# Reshaping an antibody against ribosomal protein uL29

The antibody Fv studied here covers a mostly helical surface of large ribosomal subunit protein uL29 from a Chlamydiia bacterium. One helical stretch presents glutamates, while another mixes nonpolar and basic side chains.

Target sequence: MSRATELRDQTVEELEATASDLYKELFGLRNTIKGTGARAEKPHLFKEKRQAIARIHTVLREKKKAMSGA

Starting Fv: VH: EVQLLESGGRLVQPGGSLTLSCAASGFTFSDYSMSWLRQAPGKGLEWVSGISKIGSITYYAASVKGRFTISRDNSKNTLYLQMNSLTADDTAVYYCAKGVLSPDSAGSFDYWGQGTLVTVSS VL: DIQMTQSPSTLSASVGDRVNITCRASQSISDKLAWYQQKPGKAPKFLMYKASTLNTGVPSRFSGSGSGTEFTLTISSLQPDDFATYYCQHSYSDLYTFGQGTKVEIK

Folding the sequences together gives this model.
């Protein structure tokens, strides 16, 4: 089962709330890097979160198209 | 303190049009989805329409789709409902309601305005 | 559309009583259920989400249970402030619907 399939079962409200949480997590990771003055210790977490956000936005665009077709 | 203030409700004839407004304050309006809900006199609650936080996605109950248009102006902290082709079945108190920001409570309405009355009568 | 049916439609009770209100969905909605309280002439007040999680500031005498198609709102010891109409609402799909309401009135 793909992550996109699971996202398509969610509501617009759920998807936007999840994206908001992921943006906050990215902000927290960036602030940790600033506090140490060093490179990100877990660069794969940045990538994973950015990819999750991108998938959510793809599904939101699909839902917008489906809703405006009616 | 979150505040939502609906306005624009009045008496209209069947077939008429009306725009409702909702002024929002006490929170970052552009971070939240918004909805219109209604309650006919002596009846239960009905969700009418919703709009995503940046306004790119709009959705409607079947009873109003094609007749009502939801919109928002995030620079003015204002939500709108354009109502066309009104019938007696649209008579209700209309509420503006704020969505929530958590996935666990998504689709819930945590703050509501006091409502504005729309009466559709000949 | 997912239909939400509440029972009973009206409930008479005394202060101190344990009150149960039932909400049934026409299909499984997982735990995607909210409860609202409404007093005459007032807007609804958000009580509970995810079937059982209380909103901030809601008294602990309120509790919720259920998943799938059957849900219950319980008031463990009814207080004067609790005489109101209660609504359930699903958030399982993008087109939200409410139950028809349960009026809790003084016996």
């Amino acid at each position: 089962m793909s992550r996109a399939t699971e996202l398509r079962d969610q509501t617009v409200e759920e998807l936007e709330a999840t994206a908001s949480d992921l943006y906050k997590e990215l902000f927290g990771l960036r602030n940790t890097i600033k506090g140490t003055g060093a490179r990100a210790e877990k660069p794969h977490l940045f990538k994973e979160k950015r990819q999750a956000i991108a998938r959510i936005h793809t599904v939101l665009r699909e839902k917008k198209k489906a809703m405006s077709g009616a | 303190e979150v505040q939502l203030l609906e306005s624009g409700g009045r008496l209209v004839q069947p077939g008429g049009s009306l725009t409702l407004s909702c002024a929002a304050s006490g929170f970052t309006f552009s971070d939240y989805s918004m909805s219109w809900l209604r309650q006919a006199p002596g009846k239960g609650l009905e969700w009418v329409s919703g709009i995503s936080k940046i306004g790119s996605i709009t959705y409607y109950a079947a009873s109003v789709k094609g007749r009502f248009t939801i919109s928002r102006d995030n620079s003015k902290n204002t939500l709108y409902l354009q109502m066309n082709s009104l019938t007696a079945d649209d008579t209700a108190v209309y509420y503006c309601a704020k969505g929530v920001l958590s996935p666990d409570s998504a689709g819930s309405f945590d703050y509501w305005g006091q409502g504005t009355l729309v009466t559709v009568s000949s | 559309d997912i239909q939400m049916t509440q029972s009973p439609s009206t409930l008479s009770a005394s202060v101190g009583d344990r009150v149960n209100i039932t909400c049934r969905a026409s299909q499984s909605i997982s735990d995607k259920l909210a409860w609202y309280q409404q007093k005459p002439g007032k807007a609804p007040k958000f009580l509970m989400y995810k079937a059982s999680t209380l909103n901030t500031g809601v008294p602990s005498r309120f509790s919720g249970s259920g998943s799938g198609t059957e849900f219950t709102l319980t008031i463990s010891s009814l207080q004067p402030d609790d005489f109101a109409t209660y609504y359930c609402q699903h958030s399982y799909s993008d087109l939200y619907t409410f139950g028809q309401g349960t009026k809790v009135e003084i016996k």

All structures and outcomes below are model predictions, untested by experiment. H: and L: mark the antibody's heavy and light chains, unprefixed residues belong to the target, and numbering is sequential along each chain. Each variant is built on and compared with the incumbent, the best design so far.

## H:S33I + L:D94K

Problem: What do isoleucine in CDR-H1 and lysine in CDR-L3 do?

Solution: Predicted affinity falls steeply, and no reliable pose emerges. H:S33 originally hydrogen-bonds to E13, and L:D94 forms a salt bridge with K63. Isoleucine lacks the hydroxyl, and lysine probably repels K63.

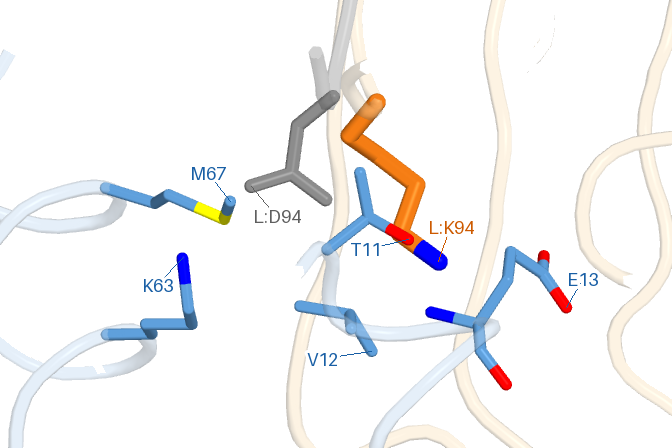
L:D94K overlaid on the incumbent's pose near V12 and K63, with the old side chain gray, the new orange and target residues blue. These views use one predicted model apiece and draw its polar contacts as dashes; the text follows the consensus of the predictions, so the two can differ.

## H:T58D + L:S93L

Problem: How do aspartate in CDR-H2 and leucine in CDR-L3 fare?

Solution: The variant badly underperforms in silico, with no dependable pose. H:T58 only grazes M67, as L:S93 does T11, so contacts do not explain the loss.

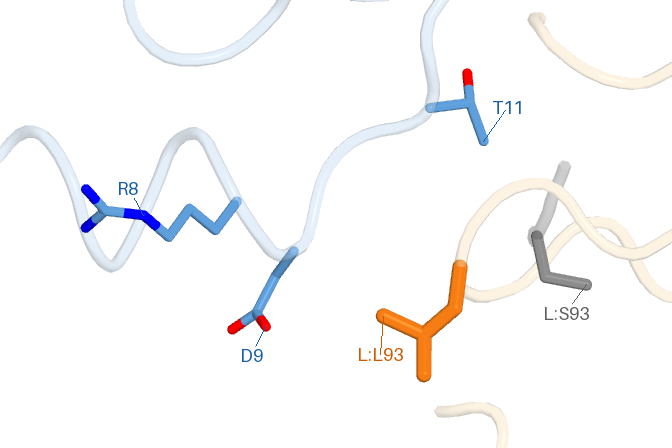
L:S93L with R8, D9 and T11.

## H:S33R + L:D94G

Problem: What follows from arginine in CDR-H1 and glycine in CDR-L3?

Solution: Computed binding goes far down, leaving the pose uncertain. Arginine could attract E13 but may be too long for serine's place. Glycine removes the carboxylate that engages K63 and the V12 backbone.

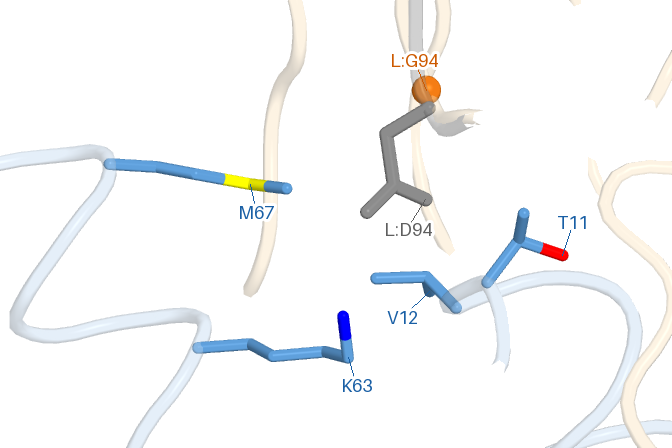
L:D94G overlaid on the incumbent's pose near V12 and K63.

## H:P103I + L:K32N

Problem: Do isoleucine in CDR-H3 and asparagine in CDR-L1 help or hurt?

Solution: The pair is expected to hurt, and cannot be placed confidently. H:P103 rests against A17 and D21, while L:K32 pairs with E14. Neutral asparagine cannot keep that salt bridge, a plausible cost.

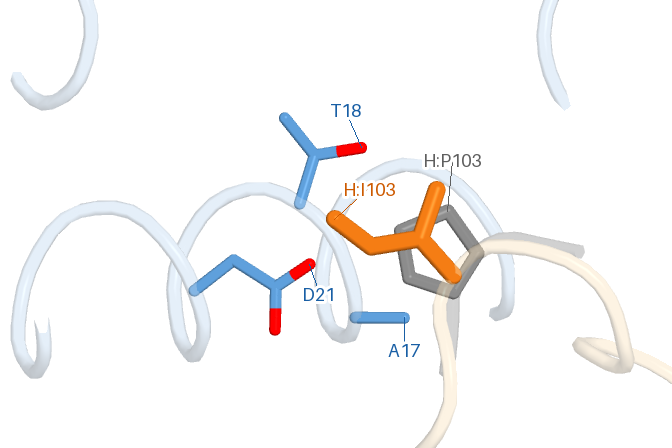
H:P103I overlaid on the incumbent's pose near A17 and D21.

## H:Y59M + L:D94M

Problem: How does methionine serve in both CDR-H2 and CDR-L3?

Solution: Predicted affinity falls sharply, without a trustworthy pose. Both original residues touch M67, but H:Y59 also hydrogen-bonds to E13 and L:D94 pairs with K63. Nonpolar packing probably cannot replace those polar links.

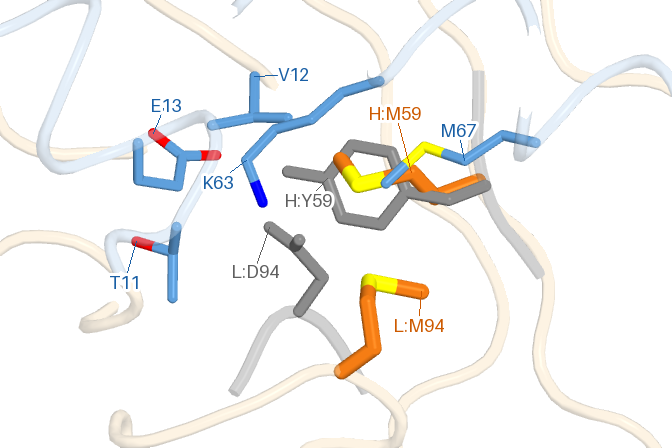
H:Y59M + L:D94M overlaid on the incumbent's pose near E13, K63 and M67.

## H:I57E + H:P103K

Problem: What happens when CDR-H2 and CDR-H3 each gain a charge?

Solution: Computed binding drops greatly, and the pose is unresolved. H:I57 lies against V12, L60 and K64, where glutamate may be costly to bury. Lysine could also loosen the loop beside A17 and D21.

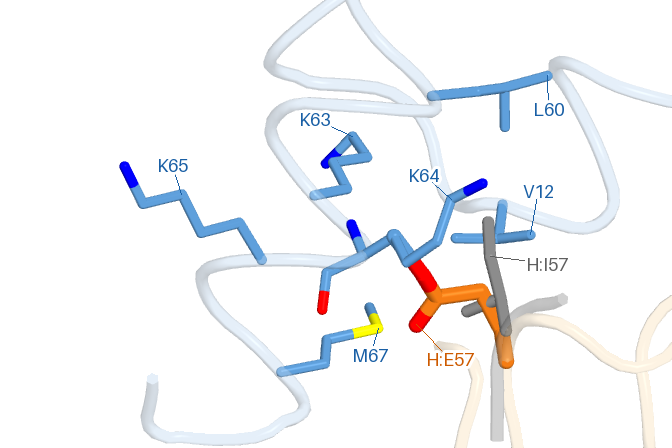
H:I57E with V12, L60 and K64.

## H:G55W + L:Y92K

Problem: How do tryptophan in CDR-H2 and lysine in CDR-L3 fare?

Solution: The variant outperforms in silico and becomes the incumbent. Where glycine has no steady contact, H:W55 meets H57, L60 and R61, and its backbone hydrogen-bonds to K64. Either light-chain residue merely brushes T11.

Elsewhere, H:S52 gains a hydrogen bond to E16 and H:K53 one to S20, while H:I57 loses packing with V12 and H:L101 with S20. The broad ring plausibly helps by burying surface, though neither replacement is tested alone.

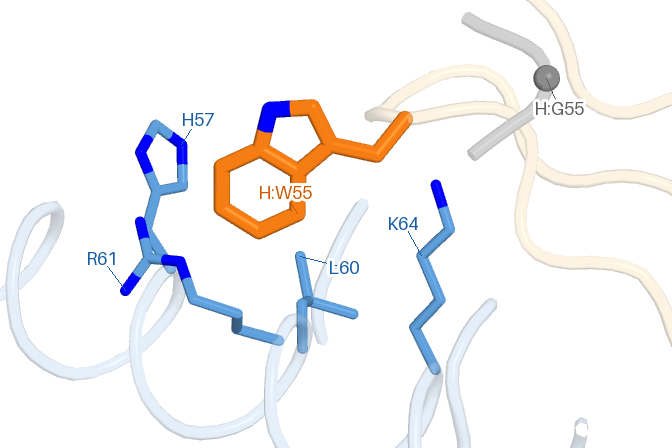
H:G55W near H57, L60, R61 and K64, with the old binder overlaid on the new pose.

## H:I57Y + H:A106K

Problem: What do larger side chains in CDR-H2 and CDR-H3 do?

Solution: They are expected to hurt severely, and yield no reliable pose. H:I57 fits against L60 and K64, and H:A106 against E13 and E14. Crowding may outweigh any attraction between lysine and those glutamates.

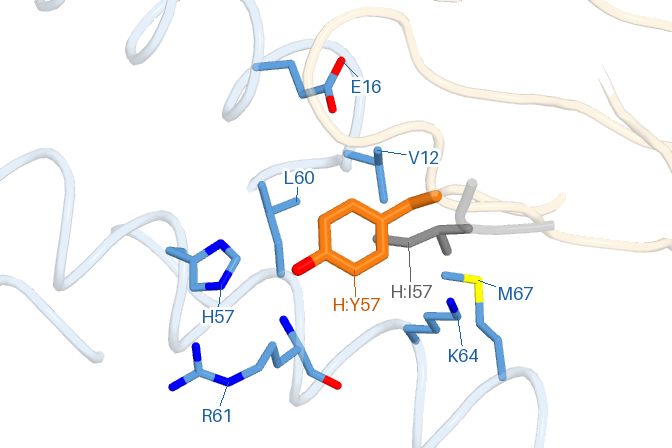
H:I57Y with V12, L60 and K64.

## H:S52N + H:G107I

Problem: Do asparagine in CDR-H2 and isoleucine in CDR-H3 help or hurt?

Solution: Predicted affinity falls a long way, with the pose in doubt. Asparagine may not reproduce serine's hydrogen bond to E16, and isoleucine may lack room where glycine skims E13.

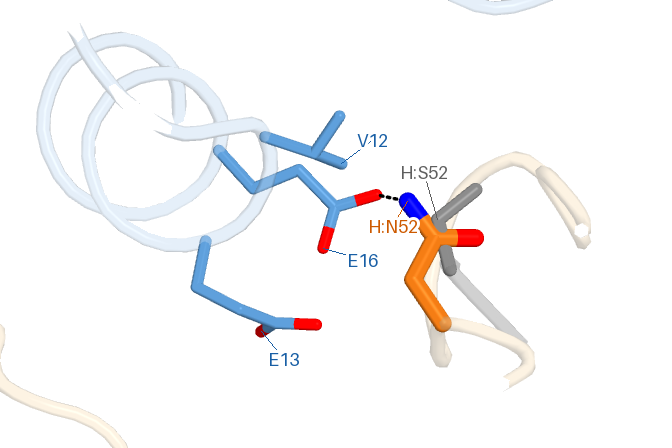
H:S52N with V12, E13 and E16.

## H:S33T + L:S93P

Problem: What follows when serines in CDR-H1 and CDR-L3 become threonine and proline?

Solution: The variant heavily underperforms in silico and lacks a credible pose. Threonine's extra methyl could disturb the hydrogen bond to E13. L:S93 hardly contacts T11, but proline might distort the loop carrying L:D94.

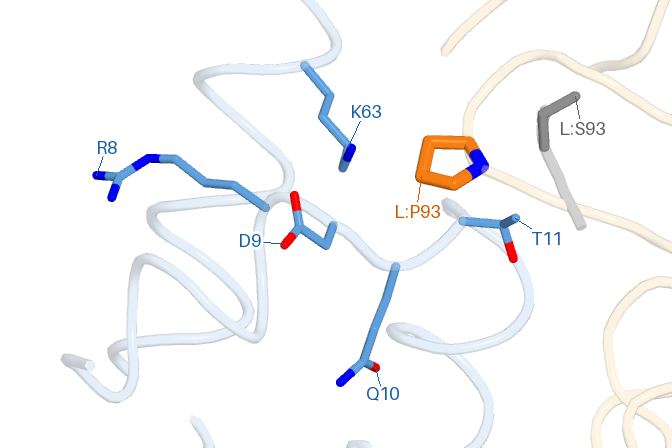
L:S93P with Q10, T11 and K63.

## H:S52D + H:I57P

Problem: How does CDR-H2 respond to aspartate and proline?

Solution: Computed binding goes down sharply. Serine's hydrogen bond to E16 becomes a close, probably repulsive approach of two negative charges. Proline touches M67 instead of L60 and K64. H:K53 gains a salt bridge to E16 and L:Y96 a hydrogen bond to E13, but H:K53 and H:I54 lose their backbone bonds to E16.

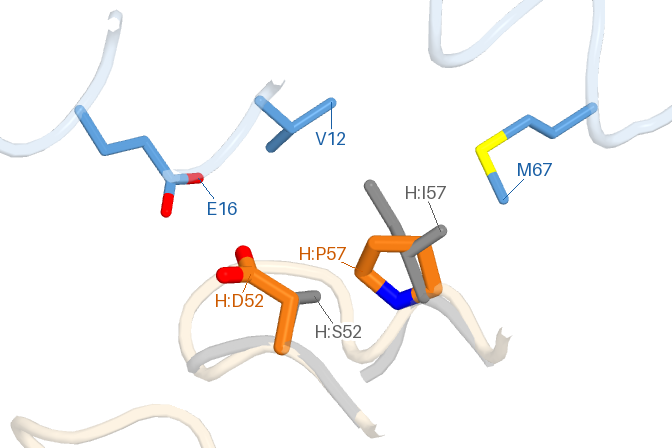
H:S52D + H:I57P near V12, E16 and M67, with the old binder overlaid on the new pose.

## H:K53P + H:L101P

Problem: What do prolines in CDR-H2 and CDR-H3 do?

Solution: Predicted affinity rises, and both are carried forward. H:P53 still rests on E16 but lacks lysine's hydrogen bonds to E16 and S20, while H:P101, like leucine, stays marginal. H:S33, H:S52 and H:I54 gain packing with E13, E16 and A19, respectively, as H:W55 releases R61 and K64. Stiffer loops and closer packing may repay the lost bonds.

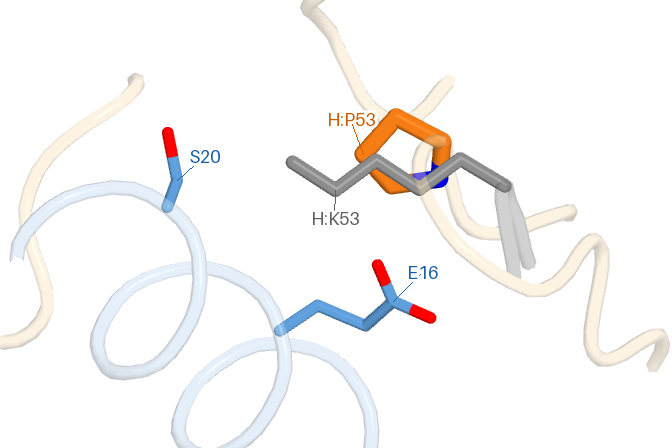
H:K53P with E16 and S20.

## H:A106N + L:D94Q

Problem: How do amides in CDR-H3 and CDR-L3 fare?

Solution: They are expected to hurt greatly, and no clear pose results. Glutamine can hydrogen-bond but cannot preserve the salt bridge to K63. Asparagine may crowd E13 and E14, where alanine fits.

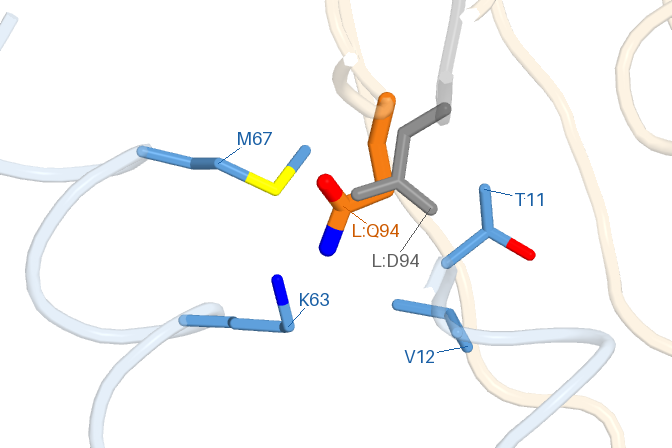
L:D94Q with T11, V12 and K63.

## H:S35K + H:P101K

Problem: What happens when CDR-H1 and CDR-H3 each gain a lysine?

Solution: Computed binding is about level, so the incumbent stays. H:K35 turns a glancing contact with E13 into a salt bridge, while H:K101, like proline, only grazes A17. The cost of stripping water from the charges may cancel their attraction.

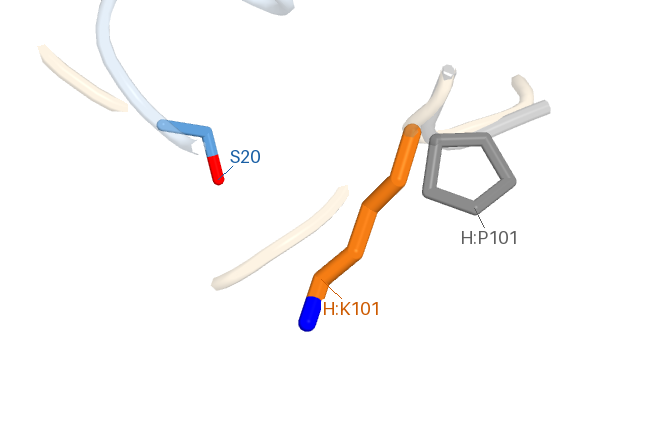
H:P101K with S20.

## H:P53F + H:P103H

Problem: What follows when prolines in CDR-H2 and CDR-H3 become aromatic residues?

Solution: Computed binding goes up, making this the incumbent. H:F53 keeps the packing on E16, restores the backbone hydrogen bond to it and reaches S20. H:H103 trades proline's contacts with A17 and T18 for a hydrogen bond to Q10 and packing against E14. Either replacement may offset the losses elsewhere, which include the backbone bond from H:G107 to E13.

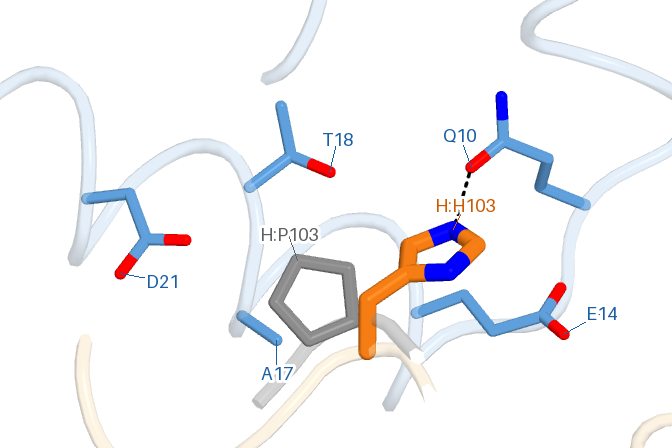
H:P103H with Q10, E14, A17 and T18.

## H:I54N + H:W55Y

Problem: How does CDR-H2 respond to neighboring asparagine and tyrosine?

Solution: Predicted affinity falls markedly. Asparagine holds E16 but loses isoleucine's contacts with A19, S20 and Y23. Tyrosine keeps H57 and L60 and hydrogen-bonds to H57 and K64, yet gives up A19, I53 and I56. The shrunken hydrophobic contact is the likely cause.

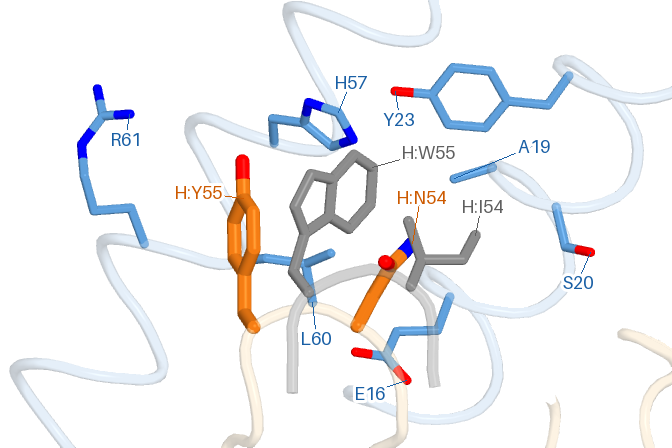
H:I54N + H:W55Y with E16, A19, Y23, H57 and L60.

## H:W55K + L:K92Q

Problem: Do lysine in CDR-H2 and glutamine in CDR-L3 help or hurt?

Solution: The variant underperforms in silico. H:K55 reaches H57 and L60 but loses A19, I53 and I56, and brings its positive charge near R61. L:Q92 remains peripheral at T11, so losing tryptophan seems the likelier explanation.

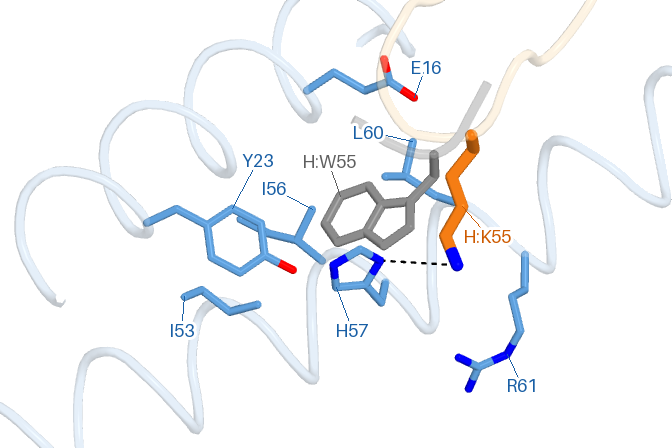
H:W55K with I53, I56, H57, L60 and R61.

## H:S52T + L:Y96L

Problem: What do threonine in CDR-H2 and leucine in CDR-L3 do?

Solution: Predicted affinity is essentially unchanged, and neither is kept. Threonine preserves serine's hydrogen bond and packing with E16 and adds V12. Leucine gives up only tyrosine's faint touch on E13.

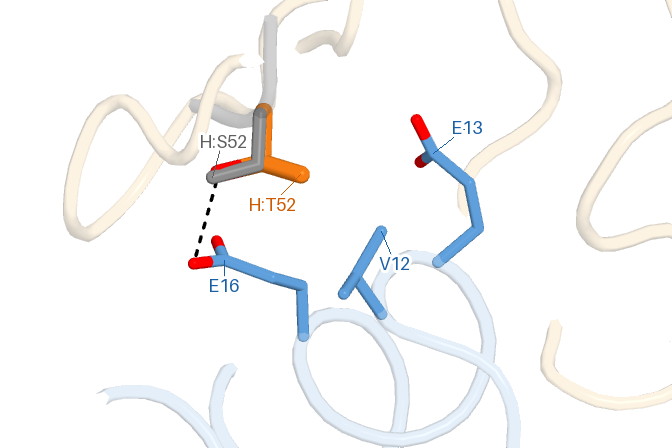
H:S52T with V12, E13 and E16.

## The resulting design

The overall best carries H:K53F + H:G55W + H:L101P + H:P103H + L:Y92K and far outperforms the start in silico, with a confidently predicted interface.

Final Fv: VH: EVQLLESGGRLVQPGGSLTLSCAASGFTFSDYSMSWLRQAPGKGLEWVSGISFIWSITYYAASVKGRFTISRDNSKNTLYLQMNSLTADDTAVYYCAKGVPSHDSAGSFDYWGQGTLVTVSS VL: DIQMTQSPSTLSASVGDRVNITCRASQSISDKLAWYQQKPGKAPKFLMYKASTLNTGVPSRFSGSGSGTEFTLTISSLQPDDFATYYCQHSKSDLYTFGQGTKVEIK

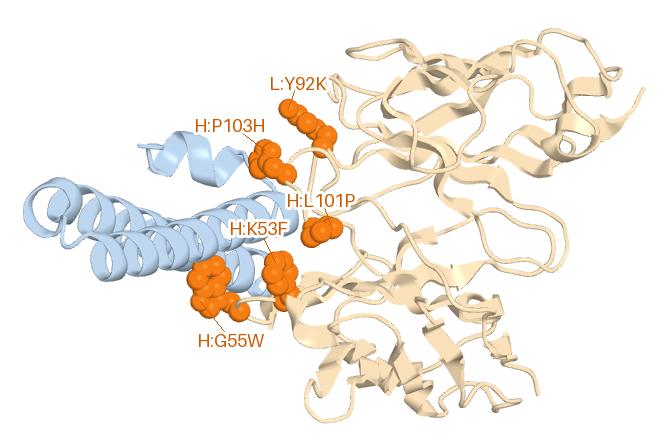
The whole final complex, with the target pale blue, the binder pale orange and side chains that differ from the start as orange spheres.

## What this target wants

The predictions favor a hydrophobic CDR-H2 spanning both helical stretches: a broad ring at H:W55 against A19, I53, I56, H57 and L60, aromatic H:F53 over S20, and branched H:I54 and H:I57 alongside. The loop's backbone and a small hydroxyl side chain, H:S52 or threonine, hydrogen-bond to E16.

Around this core, they favor hydroxyls at H:S33 and H:Y59 for E13, a small H:A106, a hydrogen-bonding H:H103 for Q10, positive L:K32 for E14 and negative L:D94 for K63.

Because replacements come in pairs, each position's role is inferred. Still, the predictions argue against replacing H:S33, H:I57 or L:D94, shrinking H:W55, enlarging H:A106, or placing like charges beside E16 or R61.